Scientist: The starting design is an antibody Fv against a Lar family restriction alleviation protein from Bacillota.

The target sequence is: MIYCPFCDGQGVINKATIKGTEVILYICDERDTVWKDTDITEDNCDNFESVMNTLGRKALWSELTDVERL

The starting Fv is: VH: QVQLVQSGAEVKKPGASVKVSCKGSGYTLSDYLIHWVRQAPGQRLEWIGEIIPYNGKTKYNQKFKGRVTLTVDISASTAYMELSSLRSEDTAVYYCARVEHEGLQLFAIWGQGTLVTVSS VL: DVVMTQSPLSLPVTPGEPASISCRSSQSLLSNYGVSLLNWYLQKPGQSPQLLIYGASKRASGVPDRFSGSGSGTDFTLKISRVEAEDVGVYYCMQFTVDSRTFGQGTKVEIK

This is the structural model for those sequences.
Amino acid sequence: MIYCPFCDGQGVINKATIKGTEVILYICDERDTVWKDTDITEDNCDNFESVMNTLGRKALWSELTDVERL
Amino acid sequence: QVQLVQSGAEVKKPGASVKVSCKGSGYTLSDYLIHWVRQAPGQRLEWIGEIIPYNGKTKYNQKFKGRVTLTVDISASTAYMELSSLRSEDTAVYYCARVEHEGLQLFAIWGQGTLVTVSS
Amino acid sequence: DVVMTQSPLSLPVTPGEPASISCRSSQSLLSNYGVSLLNWYLQKPGQSPQLLIYGASKRASGVPDRFSGSGSGTDFTLKISRVEAEDVGVYYCMQFTVDSRTFGQGTKVEIK
Repeated sequence: MIYCPFCDGQGVINKATIKGTEVILYICDERDTVWKDTDITEDNCDNFESVMNTLGRKALWSELTDVERL
Repeated sequence: QVQLVQSGAEVKKPGASVKVSCKGSGYTLSDYLIHWVRQAPGQRLEWIGEIIPYNGKTKYNQKFKGRVTLTVDISASTAYMELSSLRSEDTAVYYCARVEHEGLQLFAIWGQGTLVTVSS
Repeated sequence: DVVMTQSPLSLPVTPGEPASISCRSSQSLLSNYGVSLLNWYLQKPGQSPQLLIYGASKRASGVPDRFSGSGSGTDFTLKISRVEAEDVGVYYCMQFTVDSRTFGQGTKVEIK
């Protein structure tokens, strides 16, 4: 498992695909924080709502598919 | 069939306000962001702003901030754009637009346009 | 502010011949997630705009395969392999970064 750096070992990073696209996100299951790859640090993350809204999508886990805990 | 149907043409005097409606059908309005775009005669397309229907959050082109208000009425499946303090340069066709479900397809579905004419 | 610059602004074409439209942005449109935040639209005379190409290179549904998009970063190209009479209109590129959406000036394609 890969753990979220903001959650003191509580959040687990999941790999997910935005439905209908080839876009892959790495997302913490405890926070609205996402990464572009498995190099997960406090200073290379993005806000889930910001990323999804840029693409015109709702910031909901129902917009994600192939969700896999790392 | 997904459609966006806009309210009819408006003629306004400088200093007035206009409120354009955009009724969605064939889908659930709260599921998709609604964008507003205008086109003055002979000019490029110009993004006005967007609204997230499920929480009401907005982003505005800074050019219009302070004069534009975007709202939604979920129960009526209708989005609204209100533009205040109208000037002659606001004469344009105003469009609402929605993304298509296939991700990156911003402005895939457009309303028919609403002509707003501002003249004294 | 992201500035979008198209060239040419007017493009008279002979039917059956290729056409190429350039779009340049003042900053990179490649997102951290490998997506080019650039779309192409066609506005036919008297109509609302229609989406042609999304993510710089993907054709929207129902768009003929004579239309193709390419490029990344700051330089993008829309190509029409063989122009048809129905392709006349104004072509716009649009960027959609986090806080803004900006269109290019438009390229008017017409039959000469």

How does it sit?

Colleague: Every structure and binding outcome here comes from computation, not measurement. H: and L: mark the antibody's heavy and light chains, target residues have no prefix, and numbering is sequential along each chain.

H:Asp31 forms a salt bridge with Lys58, and H:Lys57 another with Glu49. H:Leu33 rests on Asn53, while H:Tyr54 lies against Lys58 and hydrogen-bonds to the Ala59 backbone. CDR-H3 covers Leu55, Gly56 and Arg57, where a target helix gives way to a loop. In CDR-L1, L:Asn32 meets Lys36, L:Leu37 meets Thr54, and L:Tyr33 sits among Leu25, Trp35, Lys36, Asp46 and Val51.

Scientist: The first round is L:N32Y, replacing the asparagine against Lys36. Is the variant predicted to bind more tightly or more loosely than the start?

Colleague: Far more loosely, so the start stays. No reliable pose emerges, but a bulky ring may not fit where the small amide does.

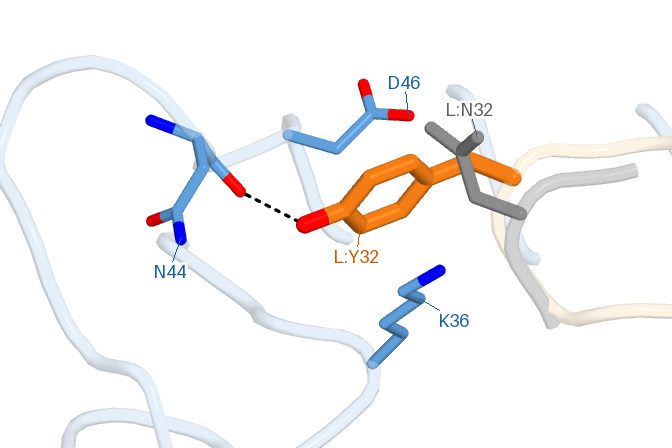
L:N32Y is shown with the old side chain gray, the new one orange, and target residues Lys36, Asn44 and Asp46 blue. Throughout, dashed lines are the polar contacts of just the one model drawn; a bond that most other predictions lack is treated as absent in the text.

Scientist: H:L33F changes the CDR-H1 leucine resting on Asn53. Might it be expected to bind more poorly?

Colleague: No, it is expected to bind better, and becomes the best design so far. The phenylalanine keeps Asn53 and adds Gly56 and Arg57, probably because a broad ring covers more of the junction between helix and loop. Elsewhere, H:Leu104 gains Val23, while CDR-L1 loses packing on Trp35 and Lys36.

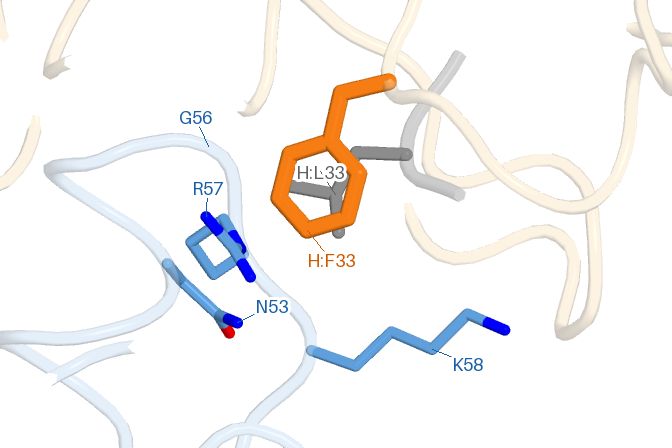
H:L33F is shown with target residues Asn53, Gly56, Arg57 and Lys58.

Scientist: H:S30T alters a CDR-H1 serine that just grazes Lys58. Would you keep it or drop it?

Colleague: Either way; predicted binding hardly shifts, so serine stays. Threonine also only grazes Lys58, apparently leaving its extra methyl little to do.

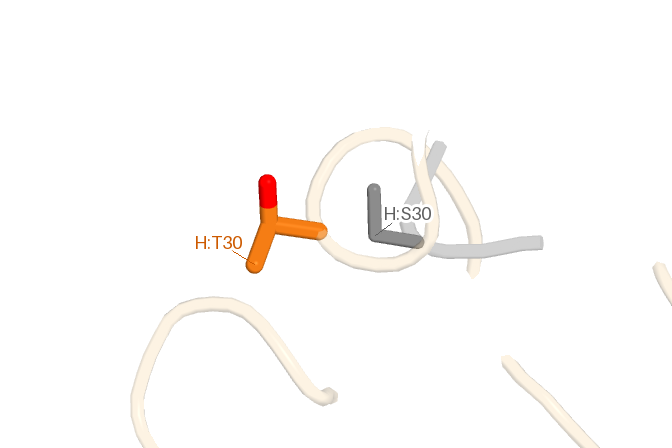
H:S30T is shown with no target residue close enough to draw.

Scientist: Next come L:Y33N and L:V98P together. The tyrosine now lies against Leu25, Val51 and Leu55, and the CDR-L3 valine brushes Ser50 and Thr54. How does this compare with the best design so far?

Colleague: It is predicted to bind far more weakly and is dropped, with no dependable pose. Losing the ring's hydrophobic contacts could be responsible, as could proline constraining CDR-L3.

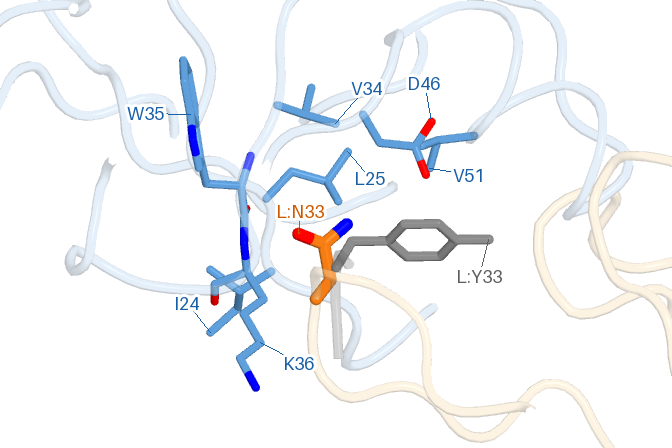
L:Y33N is laid onto the earlier pose, near target residues Leu25, Trp35, Asp46 and Val51.

Scientist: L:L37T shortens the leucine against Thr54. Is that a poorer binder?

Colleague: No, an equivalent one in the predictions, and leucine stays. Threonine makes no steady target contact, and nearby contacts rearrange, suggesting that this leucine's packing is dispensable.

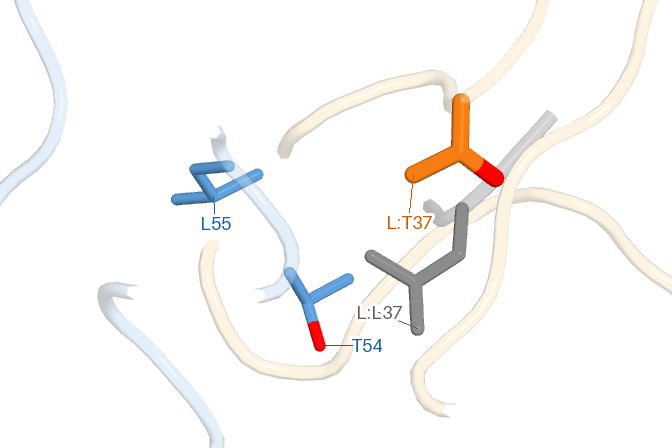
L:L37T is shown with target residues Thr54 and Leu55.

Scientist: H:Y54W changes the CDR-H2 tyrosine on Lys58, and H:V99A trims a CDR-H3 valine that now skims Gly56. Before I order the pair, does it hurt binding?

Colleague: Yes, predicted binding suffers badly, so neither is kept. Without a trustworthy pose the cause is unclear: tryptophan might crowd Lys58, or alanine might leave CDR-H3 less supported.

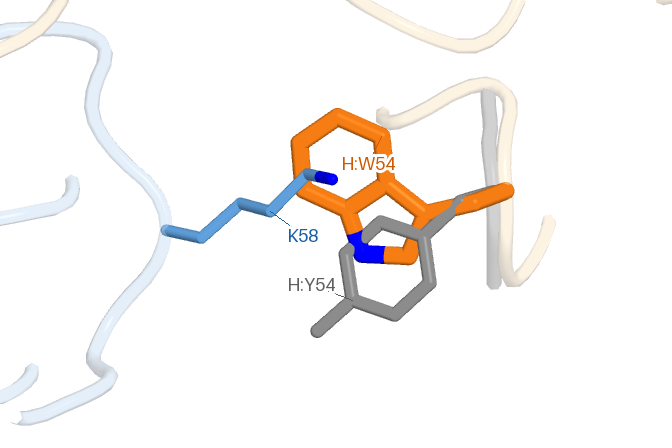
H:Y54W is laid onto the earlier pose, beside target residue Lys58.

Scientist: H:H101Y replaces a CDR-H3 histidine that leans on Arg57 and hydrogen-bonds to it through its own backbone. Is modelled binding tighter or looser?

Colleague: Neither; it is about the same, and histidine stays. Tyrosine preserves both contacts, plausibly because either ring can lie against arginine and the hydrogen bond needs no particular side chain.

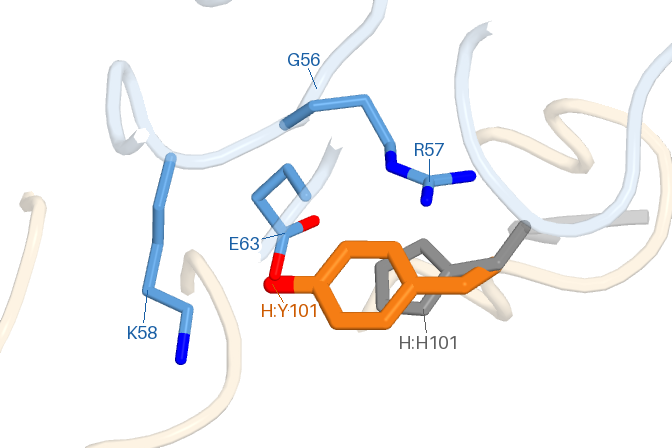
H:H101Y is shown with target residues Gly56, Arg57, Lys58 and Glu63.

Scientist: H:L104F changes the CDR-H3 leucine touching Thr21, Val23 and Leu55. Should we expect poorer binding?

Colleague: No, better binding is predicted, and it joins H:L33F in the best design so far. Phenylalanine contacts Val23 and Leu55, while L:Arg101 loses a hydrogen bond to the Thr54 backbone. The ring gains no new partner, but may fill this hydrophobic patch more fully.

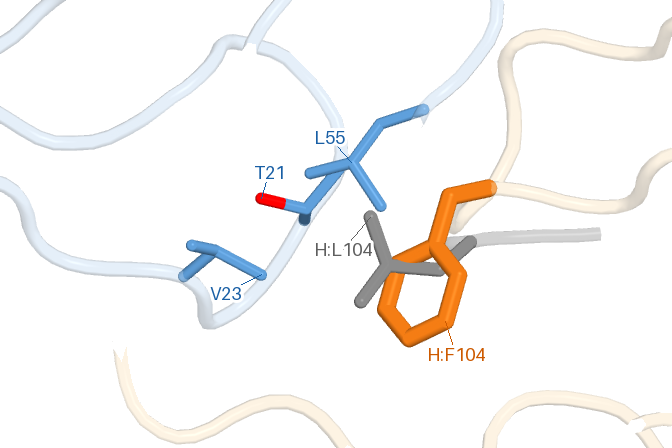
H:L104F is shown with target residues Thr21, Val23 and Leu55.

Scientist: H:D31Q comes with H:G103I. The aspartate pairs with Lys58, and the CDR-H3 glycine hydrogen-bonds to Gly20, backbone to backbone. Keep or drop?

Colleague: Drop it; computed binding falls sharply, and no pose is convincing. Glutamine removes a charge, while isoleucine adds bulk where two backbones meet. Either could be costly.

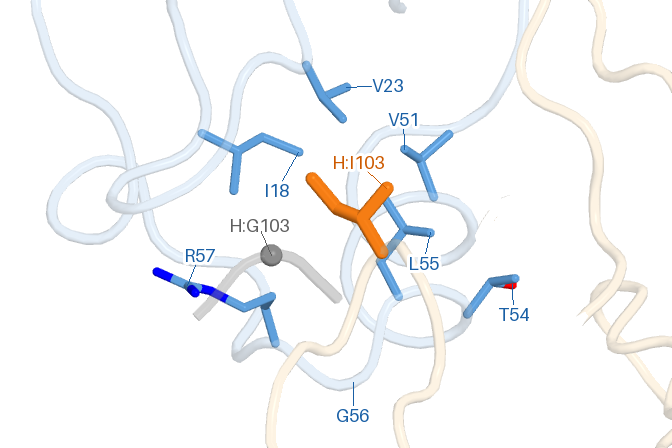
H:G103I is laid onto the earlier pose, near target residues Ile18, Val23 and Leu55.

Scientist: H:S30T returns on this newer background, where the serine still only brushes Lys58. How does it compare?

Colleague: It is predicted to bind much like the best design so far and is not adopted. The threonine's backbone hydrogen-bonds to Lys58, apparently to little benefit.

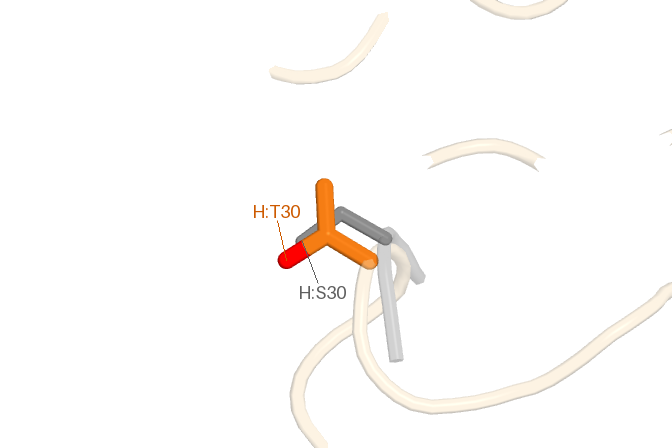
H:S30T is shown without target residues, none being near enough to draw.

Scientist: Now H:D31Q alone replaces the salt-bridge partner of Lys58. Is it a poorer binder?

Colleague: Yes, far poorer by prediction, so aspartate stays. There is no reliable pose, and the likely cause is that glutamine, longer and neutral, cannot replace the charge pairing. This mutation could account for the earlier pair's result, leaving the effect of H:G103I unknown.

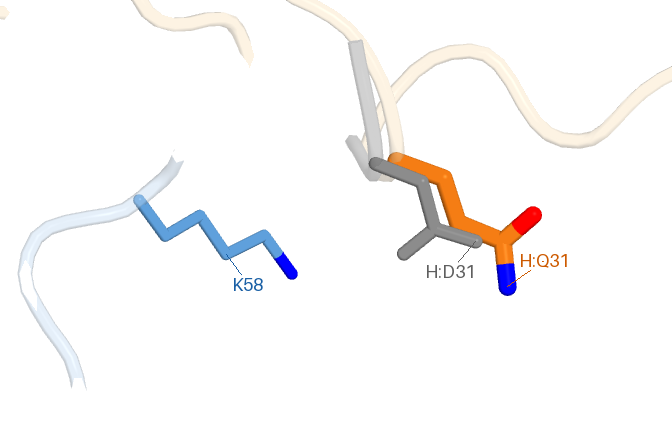
H:D31Q is laid onto the earlier pose, beside target residue Lys58.

Scientist: This round combines H:S30T, at the fringe of Lys58, with H:V99D, whose valine currently rests on Gly56. Before it goes on the order sheet, does it hurt?

Colleague: No, it helps predicted binding, and both mutations carry forward. H:Thr30 only grazes Lys58, and H:Asp99 only grazes Gly56. Elsewhere, H:Tyr54 gains Leu60, H:Leu106 gains Leu55, and L:Arg101 hydrogen-bonds to the Asn53 backbone. Since H:S30T alone is neutral on this background, the difference points to H:V99D, at least alongside threonine. Its direct contacts don't explain the gain, though an acid may suit the basic Arg57 and Lys58 region.

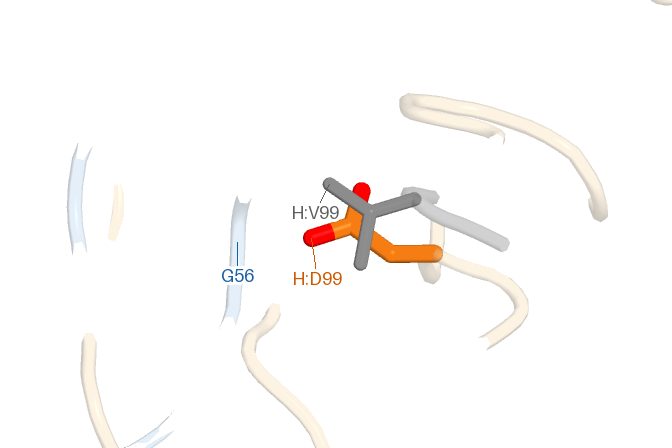
H:V99D is shown with target residue Gly56.

Scientist: L:L37T comes up again, with the leucine still on Thr54. Tighter or looser this time?

Colleague: Neither, according to the prediction, so leucine remains. Threonine again has no steady contact, but L:Phe96 and L:Val98 pick up Thr54, which may compensate.

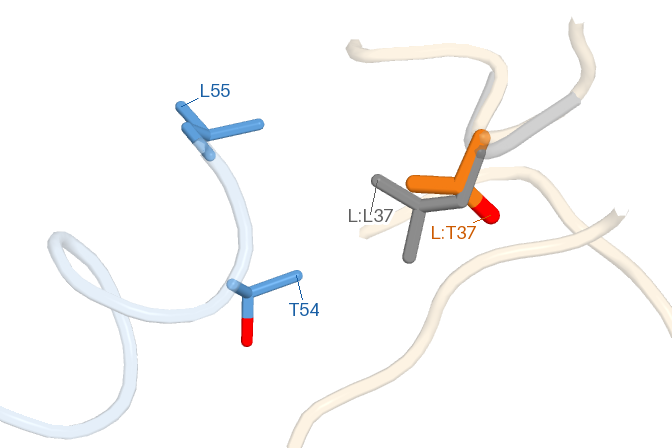
L:L37T is shown beside target residues Thr54 and Leu55.

Scientist: L:V98F enlarges the valine that skims Ser50 and Thr54. Might it bind more poorly?

Colleague: No, similar binding is expected, and valine stays. Phenylalanine settles against Ser50, but covering a small polar residue probably offers little.

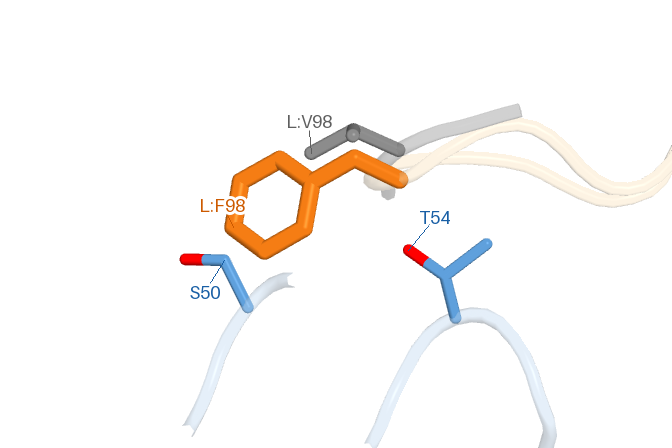
L:V98F is shown with target residues Ser50 and Thr54.

Scientist: H:F33L is paired with H:H101L. The phenylalanine spans Asn53, Gly56, Arg57 and Lys58, and the histidine holds Arg57. Would you keep this variant?

Colleague: Drop it; predicted binding suffers. H:Leu33 reaches only Gly56 and Arg57, whereas H:Leu101 retains both the packing and the backbone hydrogen bond to Arg57. A cost from losing the phenylalanine would agree with the H:L33F round, but this pair doesn't separate the two mutations.

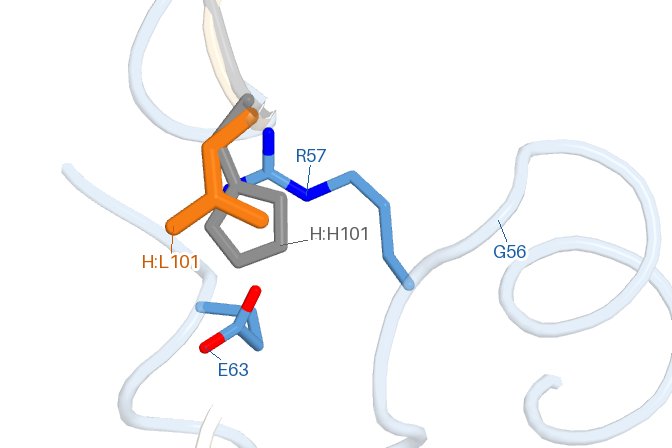
H:H101L is shown with target residues Gly56, Arg57 and Glu63.

Scientist: L:R101E reverses the charge of the CDR-L3 arginine bonded to the Asn53 backbone. Describe how it compares with the best design so far.

Colleague: Its modelled binding is far weaker, so arginine stays. Glutamate finds no lasting contact, and H:Tyr54 loses Leu60. Backbone carbonyls near a helix's end favor hydrogen-bond donors and positive charge, which probably explains why glutamate is a poor substitute.

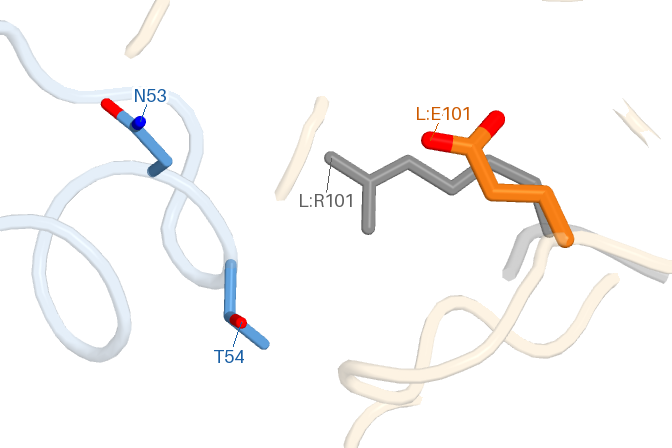
L:R101E is shown with target residues Asn53 and Thr54.

Scientist: L:Y33T comes with L:R101L. The tyrosine touches Leu25, Trp35, Lys36 and Val51 and hydrogen-bonds to Asp46, while the arginine holds the Asn53 backbone. Before I order it, does binding suffer?

Colleague: Yes, severely in the prediction, and neither is kept. No credible pose results. Threonine probably cannot span the tyrosine's patch, and leucine's side chain cannot donate a hydrogen bond, but their shares of the loss are unknown.

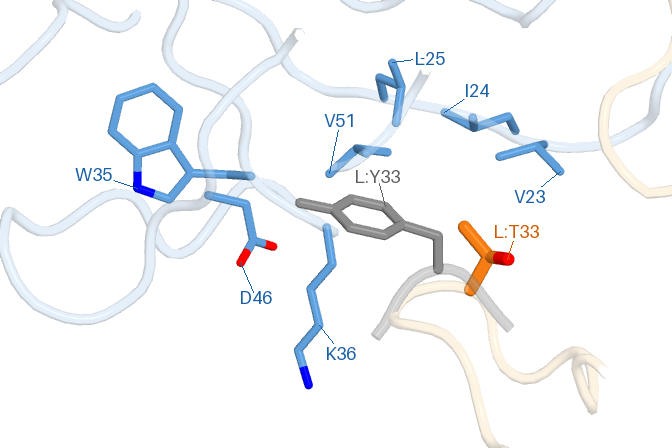
L:Y33T is laid onto the earlier pose, near target residues Leu25, Trp35, Lys36 and Asp46.

Scientist: H:L106Y replaces the CDR-H3 leucine against Leu55. Is binding predicted to be tighter or looser?

Colleague: Much looser, so leucine stays. Tyrosine makes no steady target contact. H:Gly103 also loses its bond to Gly20, H:His101 its packing on Arg57, and H:Tyr54 its contact with Leu60. Although H:Gln105 gains a bond to the Thr54 backbone, the larger side chain seems to displace the loop.

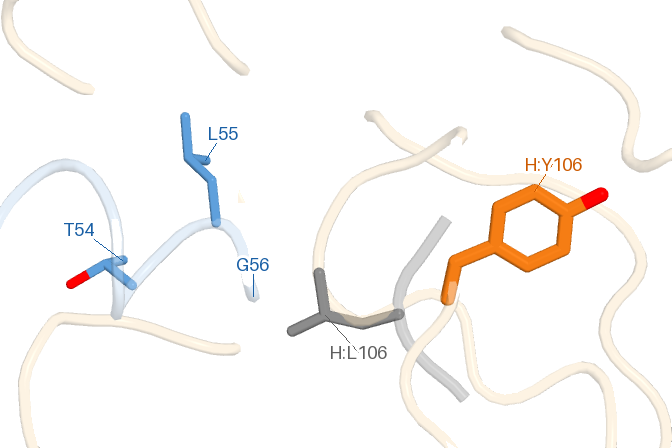
H:L106Y is shown with target residues Thr54, Leu55 and Gly56.

Scientist: Which design is best overall?

Colleague: The one carrying H:S30T, H:L33F, H:V99D and H:L104F, with the light chain unchanged. It is predicted to bind far better than the start, with moderate confidence in the interface.

Its sequence is: VH: QVQLVQSGAEVKKPGASVKVSCKGSGYTLTDYFIHWVRQAPGQRLEWIGEIIPYNGKTKYNQKFKGRVTLTVDISASTAYMELSSLRSEDTAVYYCARDEHEGFQLFAIWGQGTLVTVSS VL: DVVMTQSPLSLPVTPGEPASISCRSSQSLLSNYGVSLLNWYLQKPGQSPQLLIYGASKRASGVPDRFSGSGSGTDFTLKISRVEAEDVGVYYCMQFTVDSRTFGQGTKVEIK

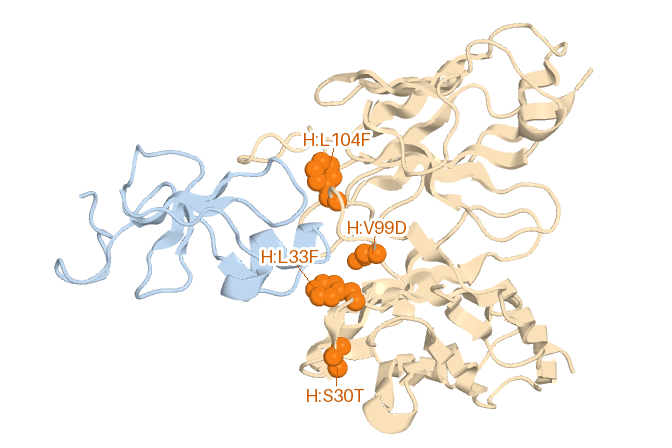
The whole final complex is shown with the target pale blue, the binder pale orange, and side chains that differ from the start as orange spheres.

Scientist: What does this target want from a binder?

Colleague: The predictions favor close coverage of the helix end and loop from Asn53 to Lys58. Phenylalanine is preferred over leucine both at H:33, across that stretch, and at H:104, against Val23 and Leu55. The polar anchors appear to be an acid at H:31 for Lys58 and an arginine at L:101 for the helix backbone. Aspartate at H:99 is favored alongside H:Thr30, for less clear reasons. L:Tyr33, H:Tyr54 and H:Gly103 seem worth preserving for their contacts, though they are only ever changed in pairs.

There is modelled latitude for threonine at H:30 or L:37, tyrosine at H:101 and phenylalanine at L:98. The predictions argue against neutralizing H:Asp31, reversing the charge of L:Arg101, or adding rings indiscriminately: L:32 and H:106 both fare far better with their smaller asparagine and leucine than with tyrosine.